Researcher: The target is a DUF6894 family protein from unclassified Bradyrhizobium, and the binder is a nanobody.
Target sequence: MSLFYFDIWDGESLVVDEEGLDLASRRAAEIEAALSLADIAKQLEPFDSSDGLAIIVRDASGPVSRATFIGERVRQVN
Starting binder sequence: DVQLQASGGGSVQAGGSLRLSCVASQNTSSMGSLGWYRQVPGSQRERVALIVRRFILYAGSVEGRFTISRDNAKNSIYLQMNNLKPEDSAVYYCRAYKGEFYWGQGTQVTVSS

In silico complex, binder last:
Amino acid sequence: MSLFYFDIWDGESLVVDEEGLDLASRRAAEIEAALSLADIAKQLEPFDSSDGLAIIVRDASGPVSRATFIGERVRQVN
Amino acid sequence: DVQLQASGGGSVQAGGSLRLSCVASQNTSSMGSLGWYRQVPGSQRERVALIVRRFILYAGSVEGRFTISRDNAKNSIYLQMNNLKPEDSAVYYCRAYKGEFYWGQGTQVTVSS
């Protein structure tokens, strides 16, 4: 288990994660970042831009991964 | 179905403080997101503060002045608004997500210069 931090870039400012999460691996942290990013994007209103929404994964030595939300709009049914 | 009751609005002078409360009819611990939005007549509703998972997102215009908090024991969220400015005048709404989005009726905040 290692401590990973998840900083959020919301398109305007960086929200620094001071708490972190204990996770089994860097790959587990990357999966957590992807899931968190999707949840944040889902909760934003249409008037909030999700362009540039990103999570920077850090460990004790600094940034190790970056997850970026890139939404391409396609025709939706309902 | 989630019902939300917002309260705590009022009139204050610029530089003043207010604390908004929102009580949910269901456990706030089970909700995917909880937040505060505001709307000035004739404009779109805008995000003020939003809790998603363990993250909190503030609008840039309120960062450092407003603090959202959650008390799951009381099924409540709060918005502590400090150093209020006239441009903060709006109807404030709480919102919750549990399978769908649910909105409170709103509480008026008026800040005079």
């Amino acid at each position: 288990m290692s401590l990973f931090y998840f900083d959020i870039w919301d398109g305007e400012s960086l929200v620094v994660d001071e708490e972190g999460l204990d996770l089994a691996s860097r790959r587990a942290a990357e999966i957590e970042a992807a899931l968190s990013l999707a949840d944040i994007a889902k909760q934003l209103e249409p008037f909030d831009s999700s362009d540039g929404l990103a999570i920077i994964v850090r460990d004790a030595s600094g940034p190790v991964s970056r997850a970026t939300f890139i939404g391409e709009r396609v025709r939706q049914v309902n | 179905d989630v019902q939300l009751q917002a309260s705590g609005g009022g009139s204050v002078q610029a530089g003043g403080s207010l604390r908004l409360s929102c009580v949910a009819s269901q456990n706030t611990s089970s909700m995917g997101s909880l937040g505060w939005y505001r709307q000035v007549p004739g404009s779109q509703r805008e995000r003020v503060a939003l809790i998603v998972r363990r993250f909190i997102l503030y609008a840039g215009s309120v960062e450092g002045r407003f603090t959202i908090s959650r008390d799951n024991a009381k099924n409540s969220i709060y918005l502590q608004m400090n150093n209020l400015k006239p441009e903060d005048s709006a109807v404030y709404y709480c919102r919750a997500y549990k399978g769908e989005f649910y909105w409170g009726q709103g509480t008026q905040v008026t800040v005079s210069s």
Every structure here, and every verdict on binding, is computed by a model; none is measured.

Researcher: Counting residues sequentially along the binder chain, what does V52->N do in the second binding loop, CDR2?

Modeller: The variant ranks far lower than the starting design, which remains the baseline. In the baseline, V52 lies against target residues D39, I40 and Q43. With N52 the model cannot settle on a reliable placement. A likely reason is that asparagine is polar and gives up the nonpolar surface that valine offers I40.

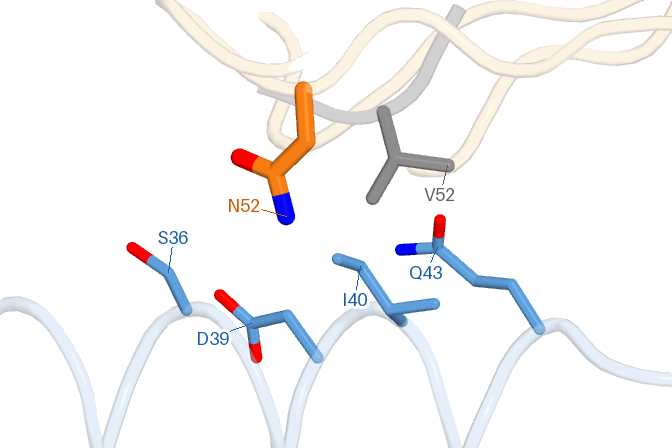
V52->N beside target residues S36, D39, I40 and Q43; the old side chain is gray, the new one orange and the target blue. Here and below, any dashes link polar atoms that lie close in one sampled model; a bond that most other predictions lack is treated as absent in the text.

Researcher: Next come two substitutions in CDR3, the third loop: Y97->D + F101->Y. How does the pair fare?

Modeller: It is predicted to bind more tightly, so both substitutions carry forward into a new baseline. Y97 hydrogen-bonds to the target's K42 and rests on K42 and Q43. D97 instead forms a salt bridge with K42 and a hydrogen bond to Q43. At 101, phenylalanine's contact with Q43 gives way to a hydrogen bond from the tyrosine side chain to the backbone of K42. Placing a negative charge by a lysine plausibly helps, but the pair is not separated, so neither change can claim the gain.

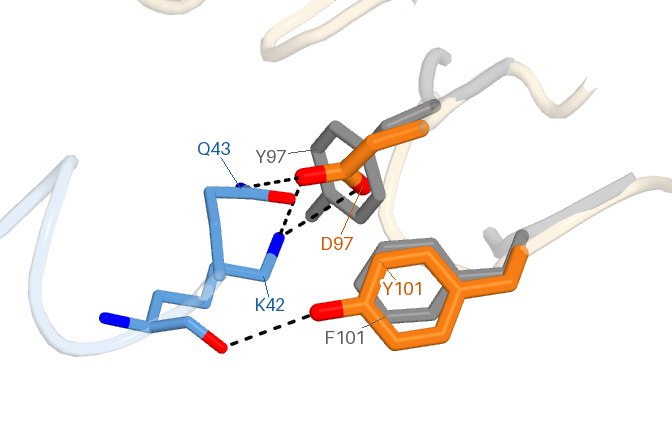
Y97->D + F101->Y beside target residues K42 and Q43.

Researcher: Staying in CDR3, what about R95->L + D97->Q + G99->Y?

Modeller: This variant is expected to hurt badly, and the baseline stands. R95 hydrogen-bonds to Q43, D97 pairs with K42, and G99 only grazes K42. None of the replacements has a trustworthy position. Leucine and glutamine remove two charges, including the one facing K42, which may be part of the problem; the bulk of Y99 could matter too, and the trial cannot tell them apart.

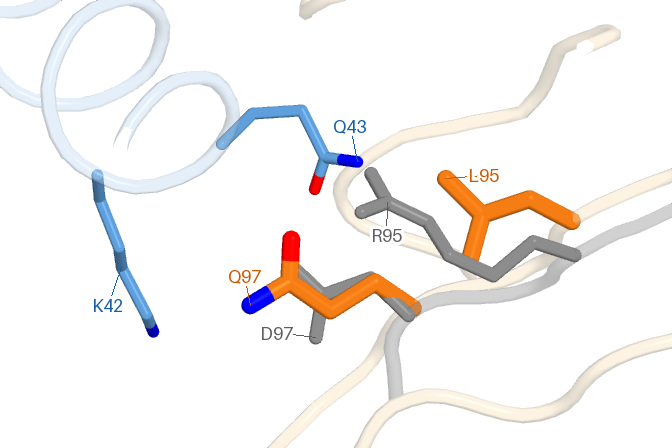
R95->L and D97->Q beside target residues K42 and Q43.

Researcher: E100 is their neighbor in CDR3. What follows from E100->S?

Modeller: Practically nothing: the variant ranks level with the baseline, which is kept. Neither E100 nor S100 makes a lasting contact with the target, so losing the charge here has little to act on. The one recorded shift is elsewhere, where the binder's L57 loses its contact with V15.

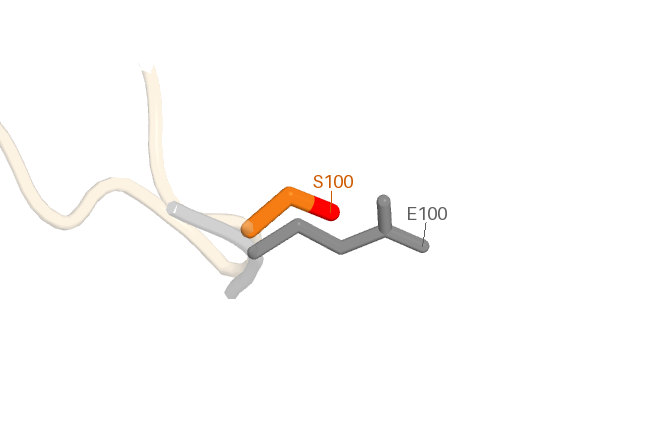
E100->S, with no target residue close enough to be drawn.

Researcher: Now one substitution in CDR1 and one in CDR2: S33->L + F55->K?

Modeller: The pair ranks far lower, and the baseline is unchanged. S33 hydrogen-bonds to Q43, while F55 sits against F6, I8 and S36. The variant yields no dependable arrangement for either new residue. Leucine's side chain cannot hydrogen-bond to Q43, and lysine brings a charge to a largely nonpolar patch. Either could be costly, and the pair does not say which weighs more.

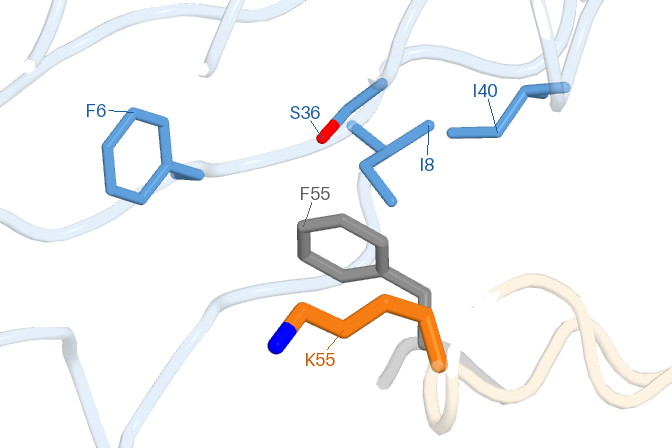
F55->K, with the variant laid onto the earlier design's pose, beside target residues F6, I8, S36 and I40.

Researcher: Back to position 52, this time with an aromatic residue: V52->Y?

Modeller: This one is expected to help, and Y52 joins the baseline. Tyrosine keeps valine's contacts with D39, I40 and Q43 and adds a hydrogen bond to D39. The likely advantage is a side chain that is both large and aromatic, for I40, and able to hydrogen-bond, for D39. The surroundings shift as well: framework residues Y37 and R45 regain contact with F47, and R47 with D48, while S33 and L50 lose their packing on Q43.

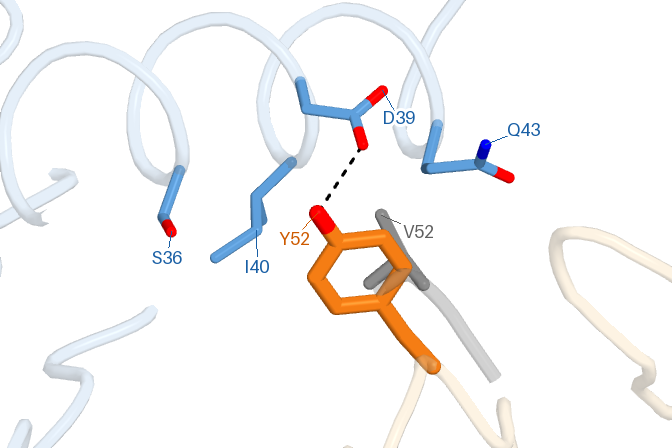
V52->Y beside target residues S36, D39, I40 and Q43.

Researcher: Two arginines follow in CDR2. What does R53->T + R54->M do?

Modeller: The variant is predicted to bind far more weakly, so both arginines stay. R53 forms a salt bridge with E32 and a hydrogen bond to S36; R54 forms a salt bridge with D17 and lies against E19 and L21. Threonine and methionine are uncharged, so neither can replace those salt bridges, and the model finds no convincing placement for them. Which arginine matters more is left open.

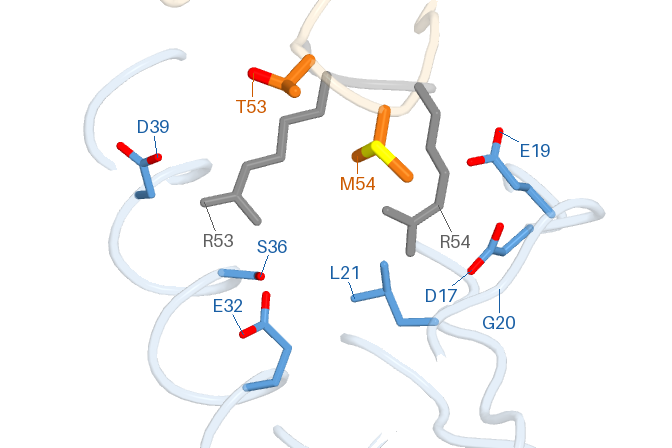
R53->T + R54->M, with the variant laid onto the earlier design's pose, beside target residues D17, E19, L21, E32, S36 and D39.

Researcher: Here is a set of three milder swaps in CDR2: L50->I + Y52->F + F55->L?

Modeller: Mild or not, they rank far lower together, and the baseline holds. L50 makes only slight contact with Q43. Y52 hydrogen-bonds to D39, which phenylalanine cannot do. F55 fits against F6, I8, V15 and D17, and leucine offers it no aromatic ring. Those last two losses are plausible causes, but the predicted pose is too uncertain to assign blame.

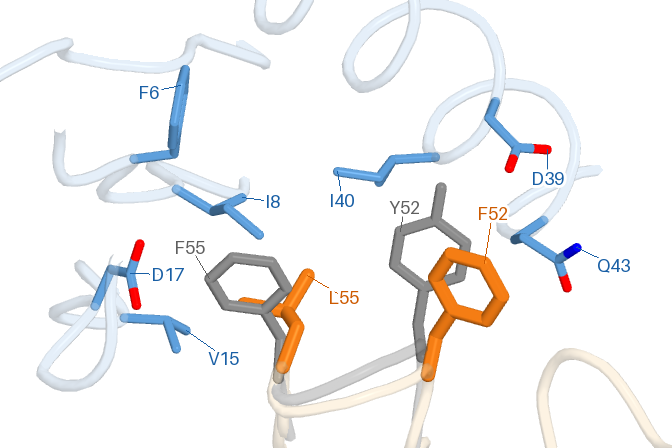
Y52->F and F55->L, with the variant laid onto the earlier design's pose, beside target residues F6, I8, V15, D17, D39, I40 and Q43.

Researcher: What if position 52 returns to valine alongside a nearby change: Y52->V + I56->T?

Modeller: The variant ranks lower, though not drastically, and is set aside. V52 still touches D39, I40 and Q43, but the hydrogen bond to D39 is gone, which probably accounts for some of the loss. Position 56 makes only a glancing contact with V15 before and after, yet a contribution from I56->T can't be excluded.

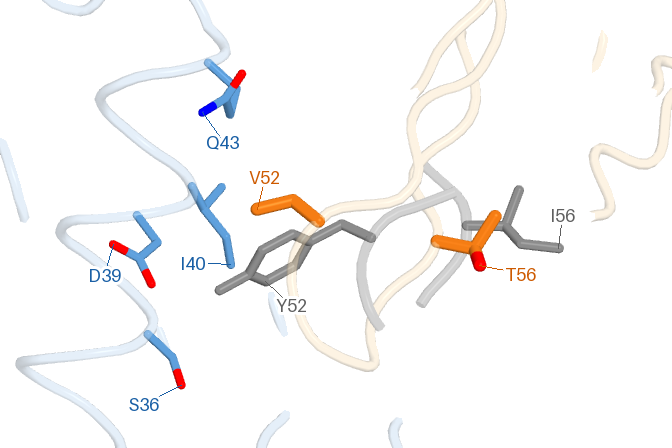
Y52->V + I56->T beside target residues S36, D39, I40 and Q43.

Researcher: F55 on its own now, with a positive charge: F55->R?

Modeller: It is expected to hurt severely, and F55 stays. The phenylalanine lies against F6, I8, V15 and D17; with R55 there is no pose to rely on. Three of those four neighbors are nonpolar, so a charged side chain is probably a poor match, even with D17 close by.

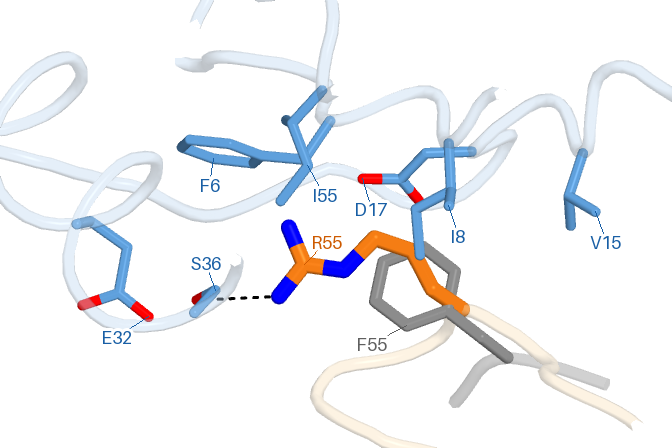
F55->R beside target residues F6, I8, V15, D17, E32 and S36.

Researcher: Three more, spread over CDR2 and CDR3: Y52->S + R53->V + D97->S?

Modeller: The variant ranks far lower, leaving the baseline as it is. The binder is also modelled in a different pose, so contacts cannot be compared one for one. There, S52 hydrogen-bonds to the backbone of S36 and touches I40, V53 meets F6 and I8, and S97 hydrogen-bonds to E32. Gone is R53's salt bridge with E32, a plausible part of the loss, though the three changes are not separated.

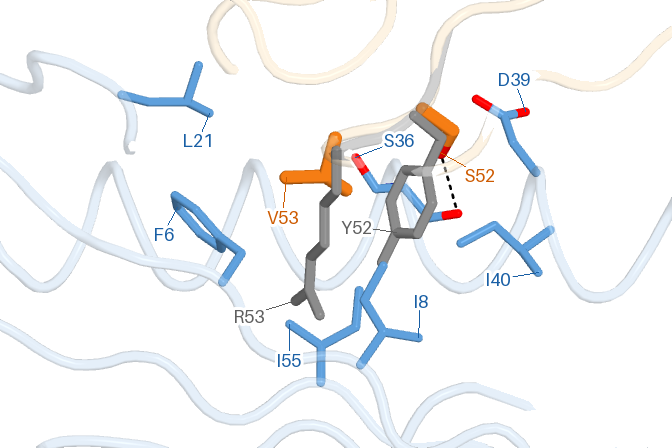
Y52->S and R53->V, with the old binder laid onto the new pose, beside target residues F6, I8, S36, D39 and I40.

Researcher: And I56->T + L57->I + D97->N?

Modeller: This trio is predicted to bind far more weakly and is not kept. L57 lightly touches I8, D10, V15 and I40, but I57 reaches only I40. D97's hydrogen bond to Q43 disappears, as does R95's, and N97 has no lasting contact. Asparagine also lacks the negative charge that could suit nearby K42, which may contribute, but the cause remains shared among three substitutions.

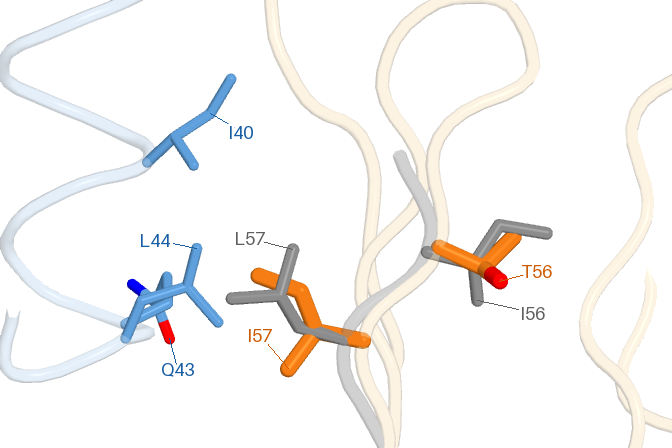
I56->T and L57->I, with the old binder laid onto the new pose, beside target residues I40, Q43 and L44.

Researcher: One substitution in each binding loop: T28->I + L57->F + Y101->F?

Modeller: Together they rank higher, and all three enter the baseline. F57 now packs firmly against I8, D10 and V15, where leucine made only light contact. F101 gives up tyrosine's hydrogen bond to the backbone of K42 but lies against K42 and Q43. D97 regains its salt bridge with K42, despite sitting near the like-charged D39. Position 28 touches nothing steadily in either form. The larger aromatic surface at 57 is a reasonable explanation, not an isolated one.

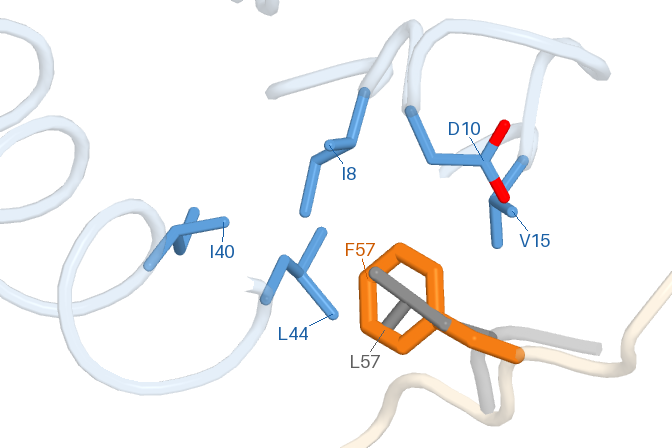
L57->F beside target residues I8, D10, V15, I40 and L44.

Researcher: What happens if position 52 loses its side chain altogether, with Y52->G?

Modeller: The variant ranks far lower, so tyrosine stays. Y52 hydrogen-bonds to D39 and packs on D39, I40 and Q43. Glycine has no side chain to do either, which likely explains why the predicted complex loses its definition.

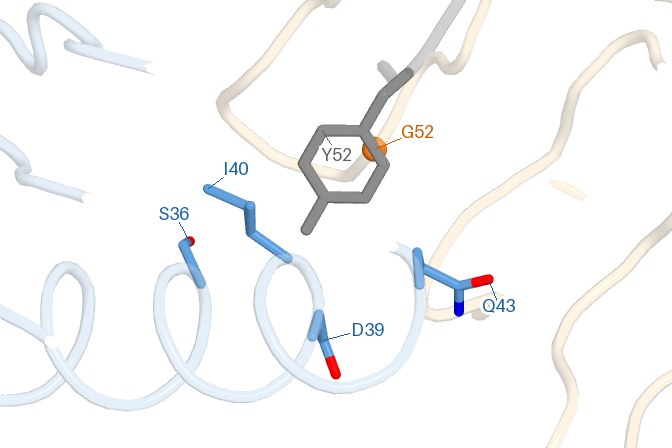
Y52->G beside target residues S36, D39, I40 and Q43.

Researcher: F55->R again, now that F57 is in the baseline?

Modeller: It is still expected to hurt badly, and F55 remains. This time the arginine is placed: it contacts F6, I8 and D17 and forms a salt bridge with D17, while the packing on V15 is lost. On contacts alone this looks respectable, so they do not fully explain the result. One inference is that the salt bridge fails to repay the cost of putting a charge among nonpolar residues.

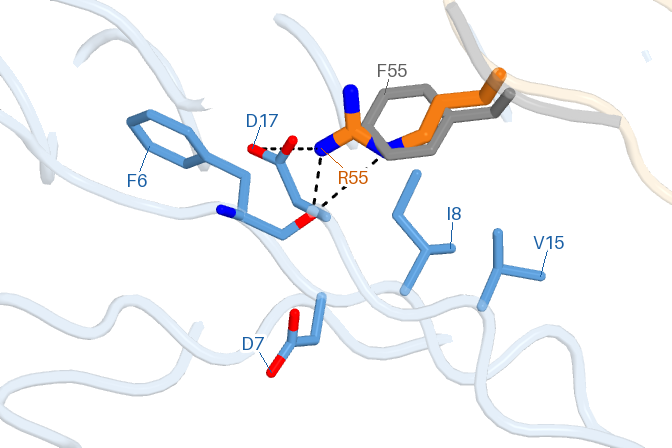
F55->R beside target residues F6, D7, I8, V15 and D17.

Researcher: Then R54->P + F57->P + G99->R?

Modeller: The variant ranks far lower, and the baseline is retained. R54 pairs with D17 and packs on E19 and L21; F57 covers I8, D10 and V15; G99 hydrogen-bonds through its backbone to K42. No new residue is placed with confidence. Proline has neither arginine's charge nor phenylalanine's aromatic ring, and R99 would put a positive charge near K42. Any of these may contribute.

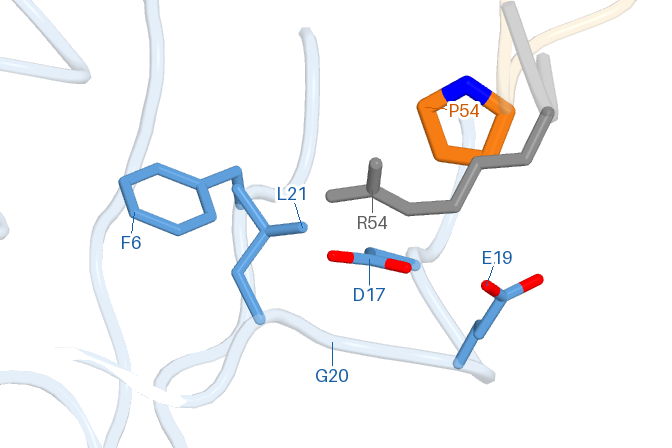
R54->P, with the variant laid onto the earlier design's pose, beside target residues F6, D17, E19, G20 and L21.

Researcher: Which design is the overall best, and how does it differ from the start?

Modeller: It is the baseline set by T28->I + L57->F + Y101->F. Relative to the start it carries I28, Y52, F57 and D97; position 101 is phenylalanine again. It is predicted to bind far more tightly than the starting design.
Final binder sequence: DVQLQASGGGSVQAGGSLRLSCVASQNISSMGSLGWYRQVPGSQRERVALIYRRFIFYAGSVEGRFTISRDNAKNSIYLQMNNLKPEDSAVYYCRADKGEFYWGQGTQVTVSS

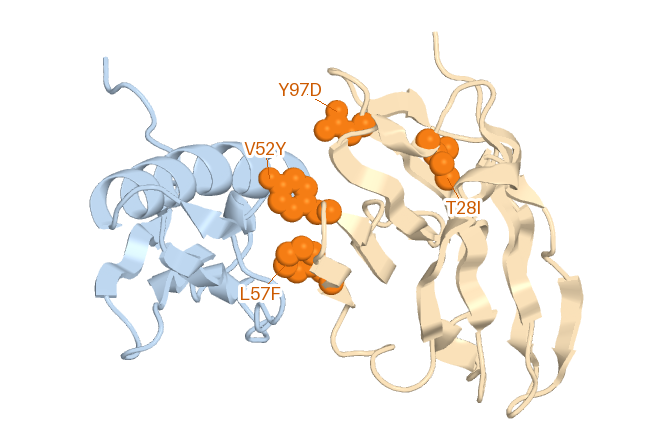
The whole final complex, target pale blue and binder pale orange, with the side chains that differ from the start as orange spheres.

Researcher: So what does this target want from a binder?

Modeller: The predictions favor a CDR2 that does most of the work. Position 52 wants tyrosine, which can cover I40 and hydrogen-bond to D39; valine is a weaker second, and asparagine or glycine alone ranks far lower. Position 55 wants phenylalanine against I8 and V15. Arginine fails there in both baselines, even when it pairs with D17, so a positive charge is best avoided.

Positions 53 and 54 favor arginine, facing the acidic E32 and D17, although every substitution there comes with others. Position 57 seems to prefer phenylalanine near I8 and V15, again on bundled evidence.

In CDR3, aspartate at 97 suits K42, and R95 and G99 look worth keeping, as does S33 in CDR1, but none of these is tested alone. Position 101 accepts phenylalanine or tyrosine in designs that rank well. E100 appears free to change, at least to serine. Overall, the predictions favor aromatic side chains over the nonpolar patch, arginines facing the acids and an acid facing K42.